# Designing a nanobody against ParE

The target was the plasmid stabilization system protein ParE from Hyphomicrobiales.

Target sequence: MTKFTPTAAAFIRKERSYLIGNSRAAARRFVEDIGSVVRMLNEYPQAGAELDLLKGTPLQGVRRWVKGNYTFDYELDAEGEAVVILVRHHAQDDPFLTYEPDDNEDCDP

Starting nanobody, numbered sequentially along its chain: QVQLQESGGGVVGPGGSLRLACAFSGRTFSIYIVAWFRQTPGEERDFVAAIILAEGRTSYGDFVEGRFTITRDNAKNTVNLQMNFLKPEDTADYYCAAVTADSRSGDAGYWGQGTQVTVSS

The two are predicted to dock like this:
Amino acid sequence: MTKFTPTAAAFIRKERSYLIGNSRAAARRFVEDIGSVVRMLNEYPQAGAELDLLKGTPLQGVRRWVKGNYTFDYELDAEGEAVVILVRHHAQDDPFLTYEPDDNEDCDP
Amino acid sequence: QVQLQESGGGVVGPGGSLRLACAFSGRTFSIYIVAWFRQTPGEERDFVAAIILAEGRTSYGDFVEGRFTITRDNAKNTVNLQMNFLKPEDTADYYCAAVTADSRSGDAGYWGQGTQVTVSS
Repeated sequence: MTKFTPTAAAFIRKERSYLIGNSRAAARRFVEDIGSVVRMLNEYPQAGAELDLLKGTPLQGVRRWVKGNYTFDYELDAEGEAVVILVRHHAQDDPFLTYEPDDNEDCDP
Repeated sequence: QVQLQESGGGVVGPGGSLRLACAFSGRTFSIYIVAWFRQTPGEERDFVAAIILAEGRTSYGDFVEGRFTITRDNAKNTVNLQMNFLKPEDTADYYCAAVTADSRSGDAGYWGQGTQVTVSS
């Protein structure tokens, strides 16, 4: 059974909440796409492409699957099952798409 | 569509420090892993360090031995490599590279042109 790390799960929750605020139909499609990826990875955990840049590095063995505008990077656990470690949106303009929970608060520098 | 530009290379004595920067431009919205590699003439490139931008998770090559630190700088749109306690064997061309979250399958890596680091007395 495909698993999600806390970081990957947090992205999915945040993205769904964003989409709900803009279009409930888009949010529903997003949830359906997540389900499709889970079903695919349950059956074919080795189907994702290994990242050539990471070959021979400590990050070797990370695989990528693309669904819609989202990229799912995952590893295989000791049982050969997928563990999704990162989910990203392709079309965002911010190269450092790390969203801290307090970005909207008025905090001192 | 993504362009990377390294800076901060130069000449330094043994035990010295340098700070390299990898600046991103162009269609940068899909970058999520940045890595540093180094290469000496006639040899294959060596992995130096990597950072997964969203998580901040870092990895280092074994030869680094705690001497280098990779960090991100959101304000400058850069990923930096702080190199301390430099040795003559650290002399090399240093390259940054980026992995993007492209809509297509596979790895869509981008490379900078490199910056020379020379450690000599």

All structures and mutation effects described here were computational predictions, not measurements.

## Variant 1

The binder mutations Ala97→Trp, Val99→Glu and Ser105→Phe, all in CDR3, were together predicted to weaken binding. Ala97 and Val99 had rested against target Leu53, while Ser105 had no steady partner. The variant could not be placed reliably, but bulk or charge may have been unwelcome beside that leucine.

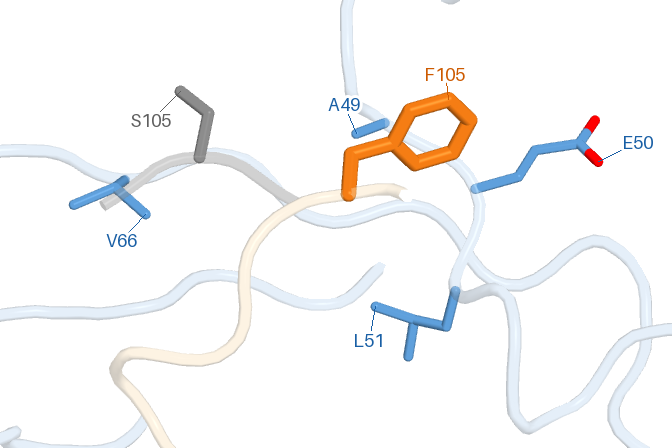
Ser105→Phe overlaid on the parent pose near target Ala49, Leu51 and Val66, with the old side chain gray, the new one orange and target residues blue. Dashes in these pictures mark polar contacts in a single prediction; a bond that most other predictions lack is treated as absent in the text.

## Variant 2

Ala97→Lys, Ala98→Phe and Gly106→Tyr in CDR3 were predicted to destabilize the complex. Ala98 and Gly106 had only grazed ParE, and no dependable pose emerged for the variant. One possible cost was replacing Ala97 with a charged residue next to the hydrophobic target Leu53.

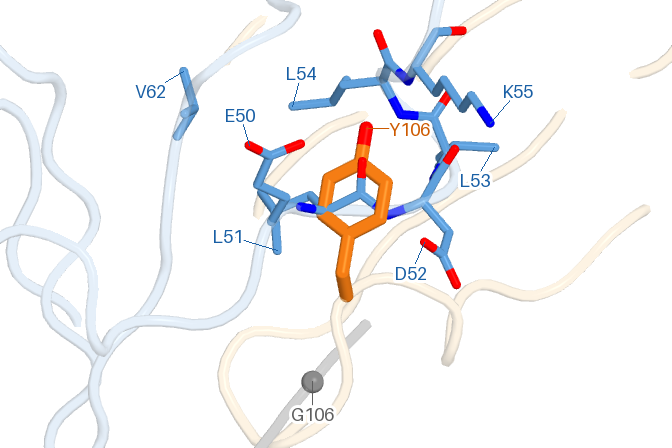
Gly106→Tyr overlaid on the parent pose near target Leu51, Asp52 and Leu53.

## Variant 3

Combining Arg57→Leu in CDR2 with Asp102→Gln and Ser103→His in CDR3 was predicted to impair binding. Arg57 had brushed target Leu59 and Glu75, and Asp102 target Arg64 and His90; Ser103 had no lasting contact. These faint contacts and an uncertain new pose left the loss unexplained.

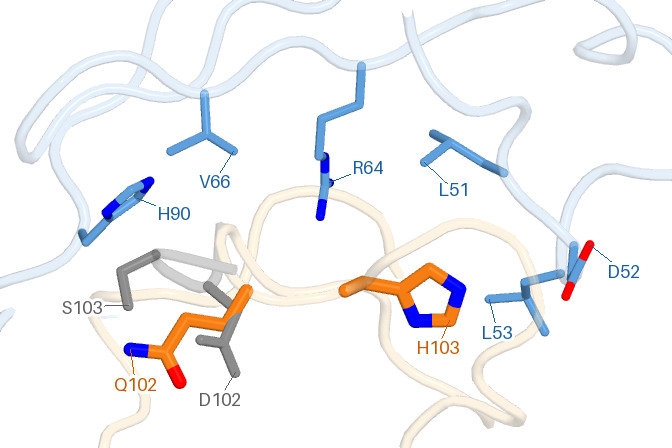
Ser103→His and Asp102→Gln overlaid on the parent pose near target Arg64, Val66 and His90.

## Variant 4

Phe29→Tyr in CDR1 and Ala54→His in CDR2 left predicted binding about the same. The ring at position 29 traded target Asp93 for Ala91, and His54 reached target Leu86. The new contacts brought no net benefit, so the starting nanobody remained the parent sequence.

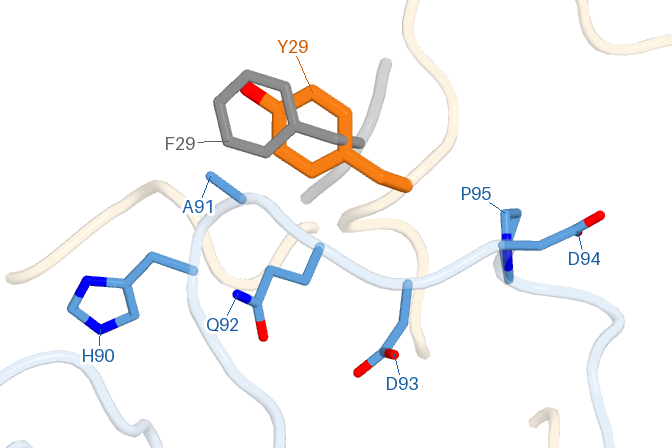
Phe29→Tyr beside target Ala91, Gln92 and Asp93.

## Variant 5

Tyr32→Phe in CDR1 and Gly109→Tyr in CDR3 were predicted to strengthen binding greatly, and both entered the parent sequence. Tyr32 had hydrogen-bonded to target Arg64 and Asp73. In a shifted pose, Phe32 lacked those bonds but lay against target Val62, Asp73, Ile85 and Leu86, a largely hydrophobic patch that may prefer a ring without a hydroxyl.

Tyr109 covered target Leu53, where glycine had offered no steady contact. Binder Ile33 and Ala54 also gained contacts with target Leu59 and Thr7, respectively. Neither mutation was tested alone, so the credit could not be divided.

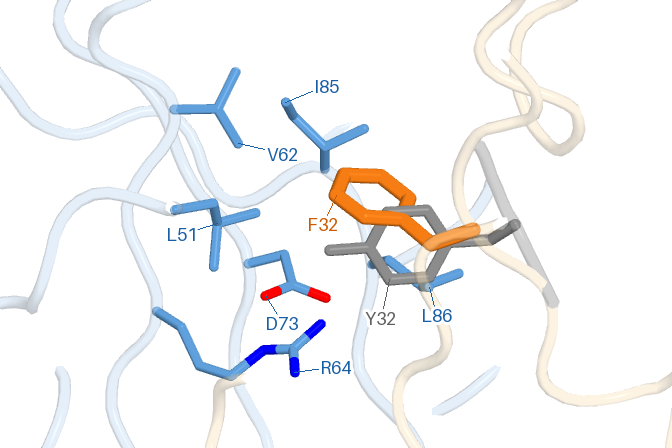
Tyr32→Phe among target Val62, Asp73, Ile85 and Leu86, with the old binder overlaid on the new pose.

## Variant 6

Phe32→Ile, Arg57→Tyr and Arg104→Met, one in each CDR, were predicted to destabilize the complex severely. No reliable pose was found. The mutations removed the Phe32 ring, the charge that paired Arg57 with target Glu75, and the arginine lying against target His90; any of these could have mattered.

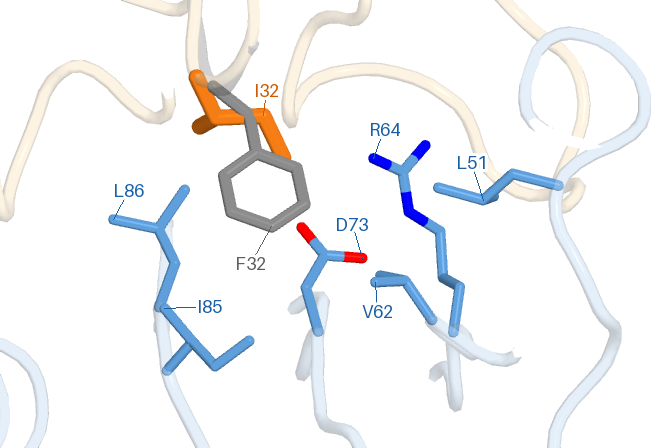
Phe32→Ile overlaid on the parent pose near target Val62, Ile85 and Leu86.

## Variant 7

With Ile33→Tyr in CDR1 and Thr100→Asn and Asp107→Tyr in CDR3, predicted binding weakened sharply. Ile33 had touched target Leu54 and Leu59, Thr100 had made a backbone hydrogen bond to target Arg64, and Asp107 had no steady partner. The new pose was unresolved, so crowding by Tyr33 was only a possibility.

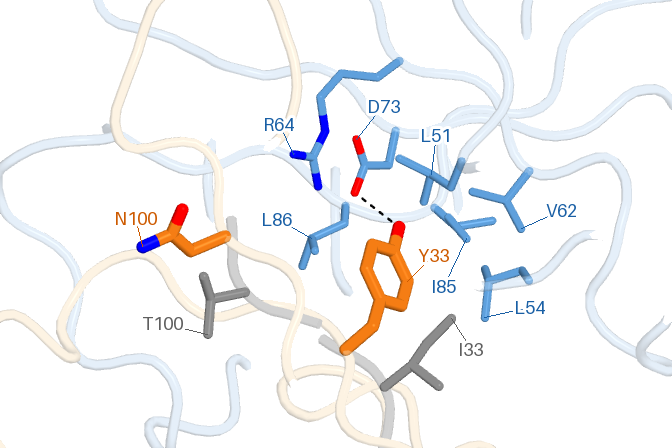
Ile33→Tyr and Thr100→Asn near target Leu54, Val62 and Arg64.

## Variant 8

The CDR3 mutations Asp102→Thr, Gly106→Phe and Tyr109→Val left the predicted stability of the complex essentially unchanged and were not kept. Thr102 lost a backbone hydrogen bond with target Ala91, Phe106 met target Arg64, and Val109 still touched target Leu53. As the pose shifted, binder Ser30 and Ala101 gained contacts while Ala97 and Val99 left that leucine, suggesting that gains and losses cancelled.

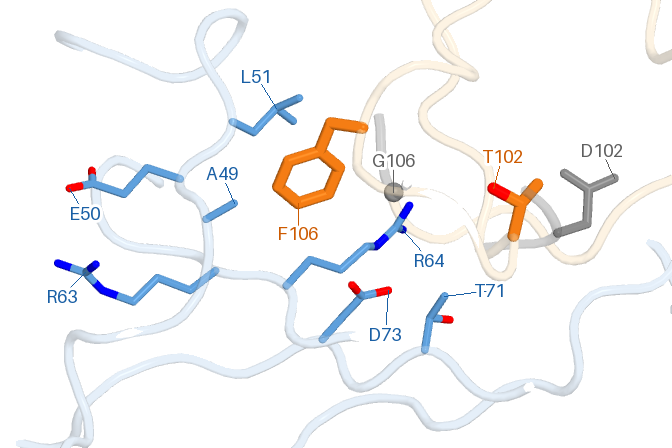
Asp102→Thr and Gly106→Phe near target Arg64 and Thr71, with the old binder overlaid on the new pose.

## Variant 9

Arg27→Asp and Phe29→Met in CDR1 were predicted to impair binding. Position 27 still had no steady partner, and position 29 still only skimmed target Arg88. Binder Arg104 lost its contact with target His90, but the mutated sites themselves offered little explanation.

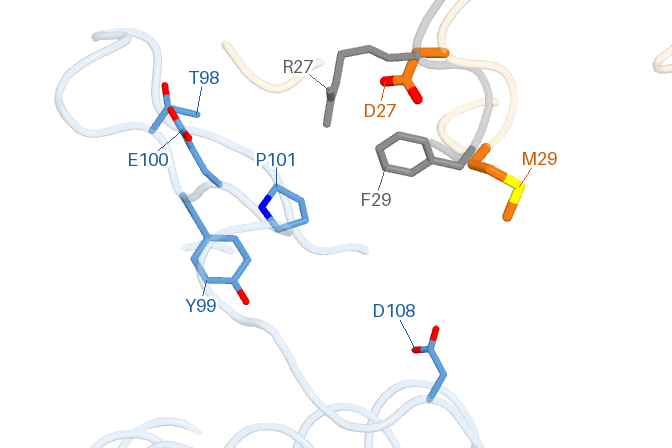
Arg27→Asp and Phe29→Met with target Tyr99, Glu100 and Pro101.

## Variant 10

Gly26→Tyr and Arg27→Phe in CDR1, with Ser103→Ile in CDR3, were predicted to improve binding, and this variant became the parent sequence. Neither new ring engaged ParE steadily. Ile103 settled against target Val66, Thr71 and His90, offering more nonpolar surface than serine, which may have helped. The pose also moved: binder Ser30 gained a hydrogen bond to target Arg88, while binder Val99 and Ala101 lost contacts.

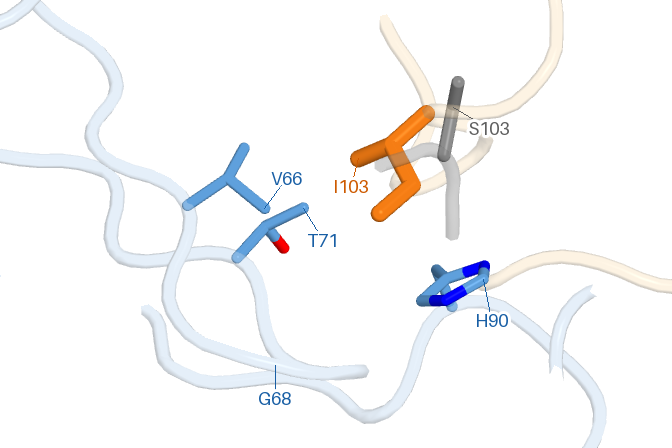
Ser103→Ile beside target Val66, Thr71 and His90.

## Variant 11

Two reversions, Phe27→Arg and Ile103→Ser, together with Gly106→Ala in CDR3, were predicted to stabilize the complex further. All were carried forward, alongside Tyr26. Position 27 remained without a partner, and Ser103 exchanged the isoleucine's packing for a backbone hydrogen bond to target Arg64.

Unlike the glycine, Ala106 nestled against target Ala49 and Leu51 and formed a main-chain hydrogen bond with target Asp52. Its methyl group may have filled a small space while restraining the loop, though its effect was not isolated. In the adjusted pose, binder Phe29 took over from Ser30 in holding target Arg88.

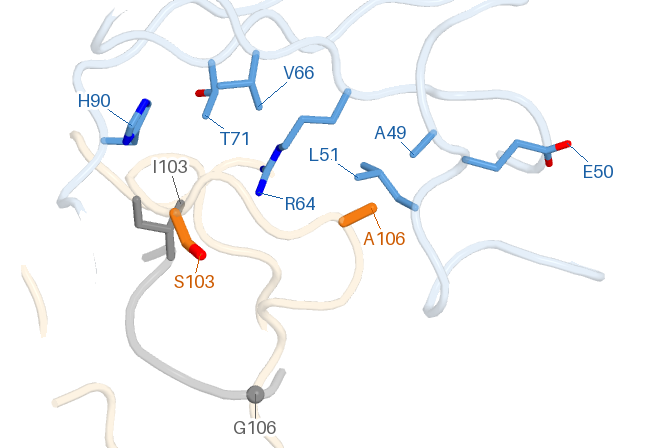
Ile103→Ser and Gly106→Ala near target Ala49, Leu51 and Arg64.

## Variant 12

Thr28→Glu, Glu55→Tyr and Tyr109→Phe, spread across the three CDRs, were predicted to weaken binding greatly. Glu55 had hydrogen-bonded to target Thr5 and Thr7, whereas Tyr55 merely leaned on target Thr5 and Ile85. A carboxylate plausibly suited the two threonine hydroxyls better. Glu28 found no partner and Phe109 kept the tyrosine's contacts, while binder Phe29 and Ala106 lost some packing.

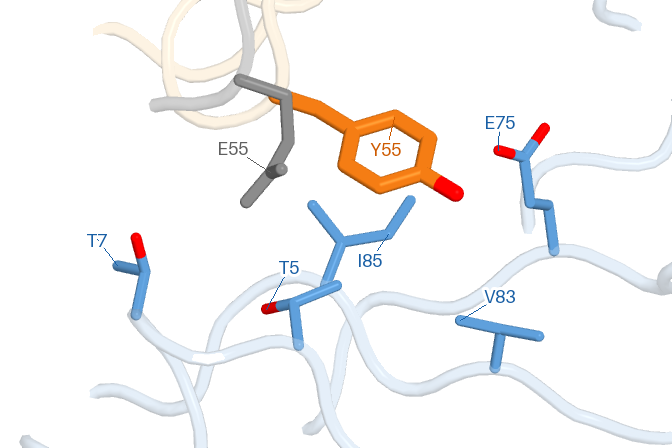
Glu55→Tyr beside target Thr5, Thr7 and Ile85.

## Variant 13

Tyr26→Phe in CDR1, Ala50→Lys in CDR2 and Tyr109→Ser in CDR3 were predicted to impair binding severely. The nanobody adopted a different pose, with position 26 still unengaged. Lys50 formed a salt bridge with target Glu75, the partner of binder Arg57 in the parent, while Ser109 gave up the ring's contacts with target Asp52 and Leu53. The new ion pair apparently could not offset the rearrangement and lost packing.

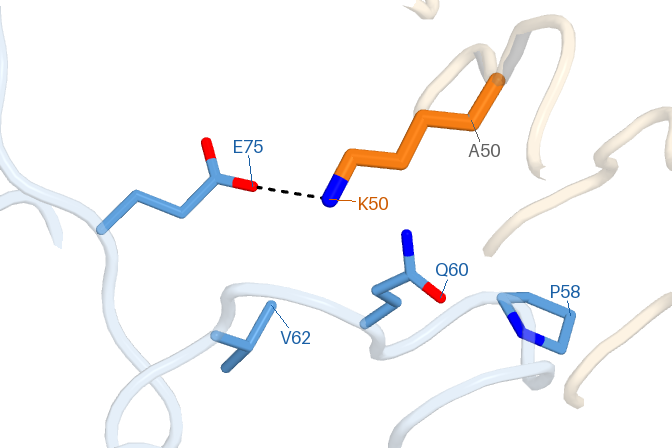
Ala50→Lys near target Pro58, Val62 and Glu75, with the old binder overlaid on the new pose.

## Variant 14

For Phe32→Leu in CDR1 with Asp102→Tyr in CDR3, the prediction was a strongly destabilized complex. Leu32 retained target Asp73, Ile85 and Leu86 but no longer reached Leu51 or Val62, suggesting that it underfilled the patch. Tyr102 lay against target His90 but lost the main-chain bond with Ala91. Binder Phe29 and Glu55 also shed contacts.

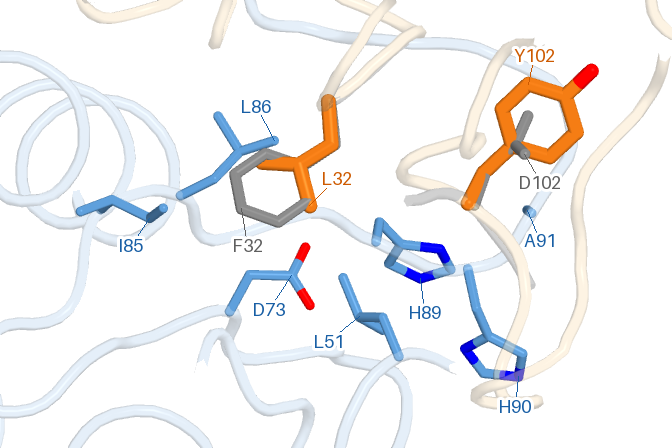
Phe32→Leu and Asp102→Tyr near target Leu51, Leu86, His90 and Ala91, with the old binder overlaid on the new pose.

## Variant 15

Ala54→Val and Arg57→Tyr in CDR2 were predicted to weaken binding substantially. Val54 added a contact with target Leu86, and Tyr57 rested on target Leu59. However, the salt bridge to target Glu75 disappeared, as did the hydrogen bond from binder Glu55 to target Thr7. Extra hydrophobic contact seemed a poor substitute for these polar pairings.

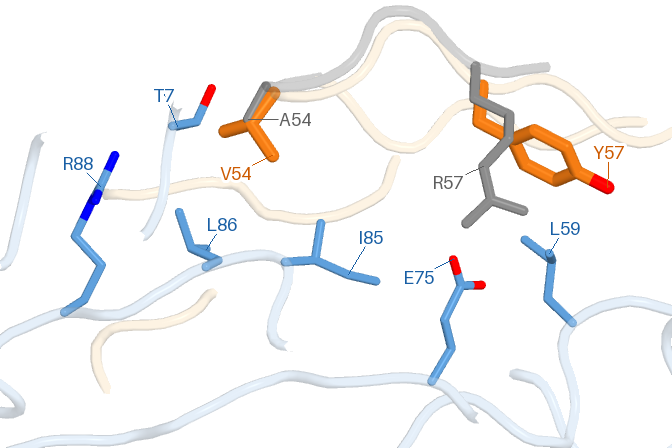
Ala54→Val and Arg57→Tyr near target Thr7, Leu59, Glu75 and Leu86.

## Variant 16

In CDR1, Arg27→Tyr, Thr28→Asn and Phe29→Leu were predicted to destabilize the complex. Positions 27 and 28 had little or no contact before or after. Phe29 had lain against target Phe11 and Arg88, with a backbone hydrogen bond to the latter, and Leu29 kept none of this. A flat ring may have fitted there better than a branched chain.

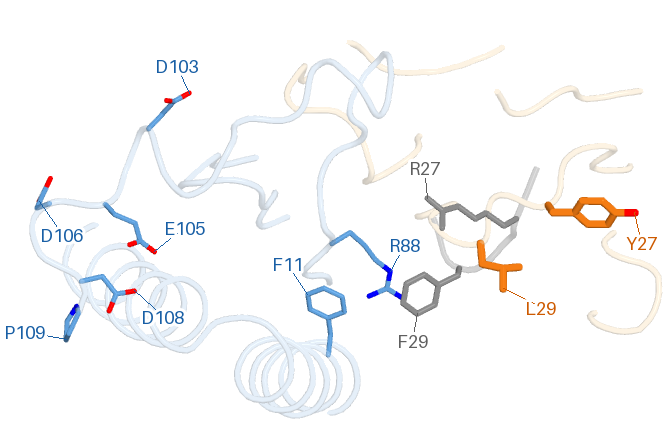
Phe29→Leu and Arg27→Tyr with target Phe11, Arg88 and Asp106.

## Variant 17

Asp102→Glu and Arg104→Leu in CDR3 were predicted to impair binding greatly. Leu104 preserved the contacts with target Val66 and His90, but Glu102 lost the main-chain bond with target Ala91. The pose shifted, and binder Phe29 let go of target Arg88. Variant 8 had lost the same main-chain bond without a net penalty, so the wider shift or the missing arginine may also have counted.

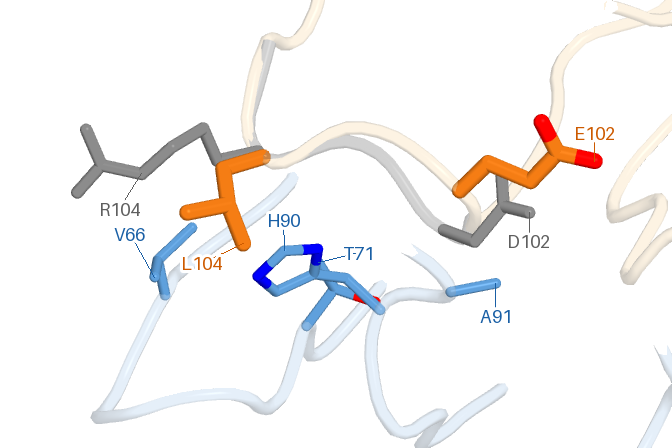
Arg104→Leu and Asp102→Glu near target Val66, His90 and Ala91, with the old binder overlaid on the new pose.

## What ParE wanted from a binder

Variant 11 was the best design, predicted to bind far more strongly than the start. It differed by Gly26→Tyr, Tyr32→Phe, Gly106→Ala and Gly109→Tyr, although Tyr26 had no evident interface role.

Final sequence: QVQLQESGGGVVGPGGSLRLACAFSYRTFSIFIVAWFRQTPGEERDFVAAIILAEGRTSYGDFVEGRFTITRDNAKNTVNLQMNFLKPEDTADYYCAAVTADSRSADAYYWGQGTQVTVSS

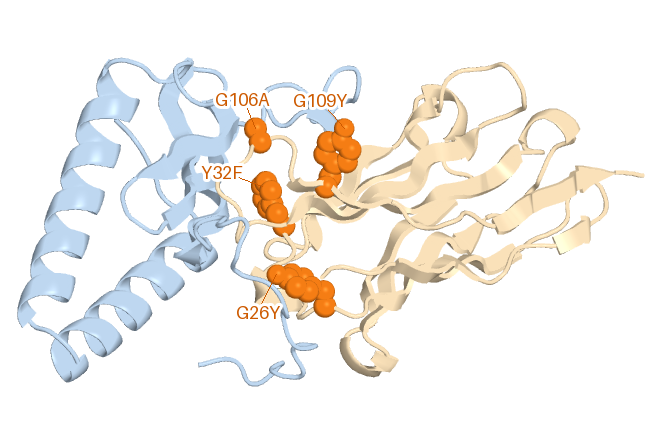
The final complex, with ParE pale blue, the nanobody pale orange and side chains that differ from the start as orange spheres.

The predictions favored a hydrophobic center, with binder Phe32 spanning target Leu51, Val62, Ile85 and Leu86, and binder Phe37, Ala97, Val99, Tyr109 and Trp111 surrounding target Leu53. They also favored an aromatic residue at position 29 beside target Phe11 and Arg88, and alanine at 106 against target Ala49 and Leu51.

Around this center, the preferred design paired acidic Glu55 with target Thr5 and Thr7, and basic Arg57 with target Glu75. Its CDR3, which kept Asp102 and Arg104, made backbone hydrogen bonds with target Asp52, Arg64, Thr71 and Ala91.

The predictions disfavored variants with aliphatic residues at binder positions 29 or 32, bulk or charge at 97 and 99, or tyrosine in place of the charges at 55 and 57. Because every variant combined mutations, these single-position preferences remained inferences.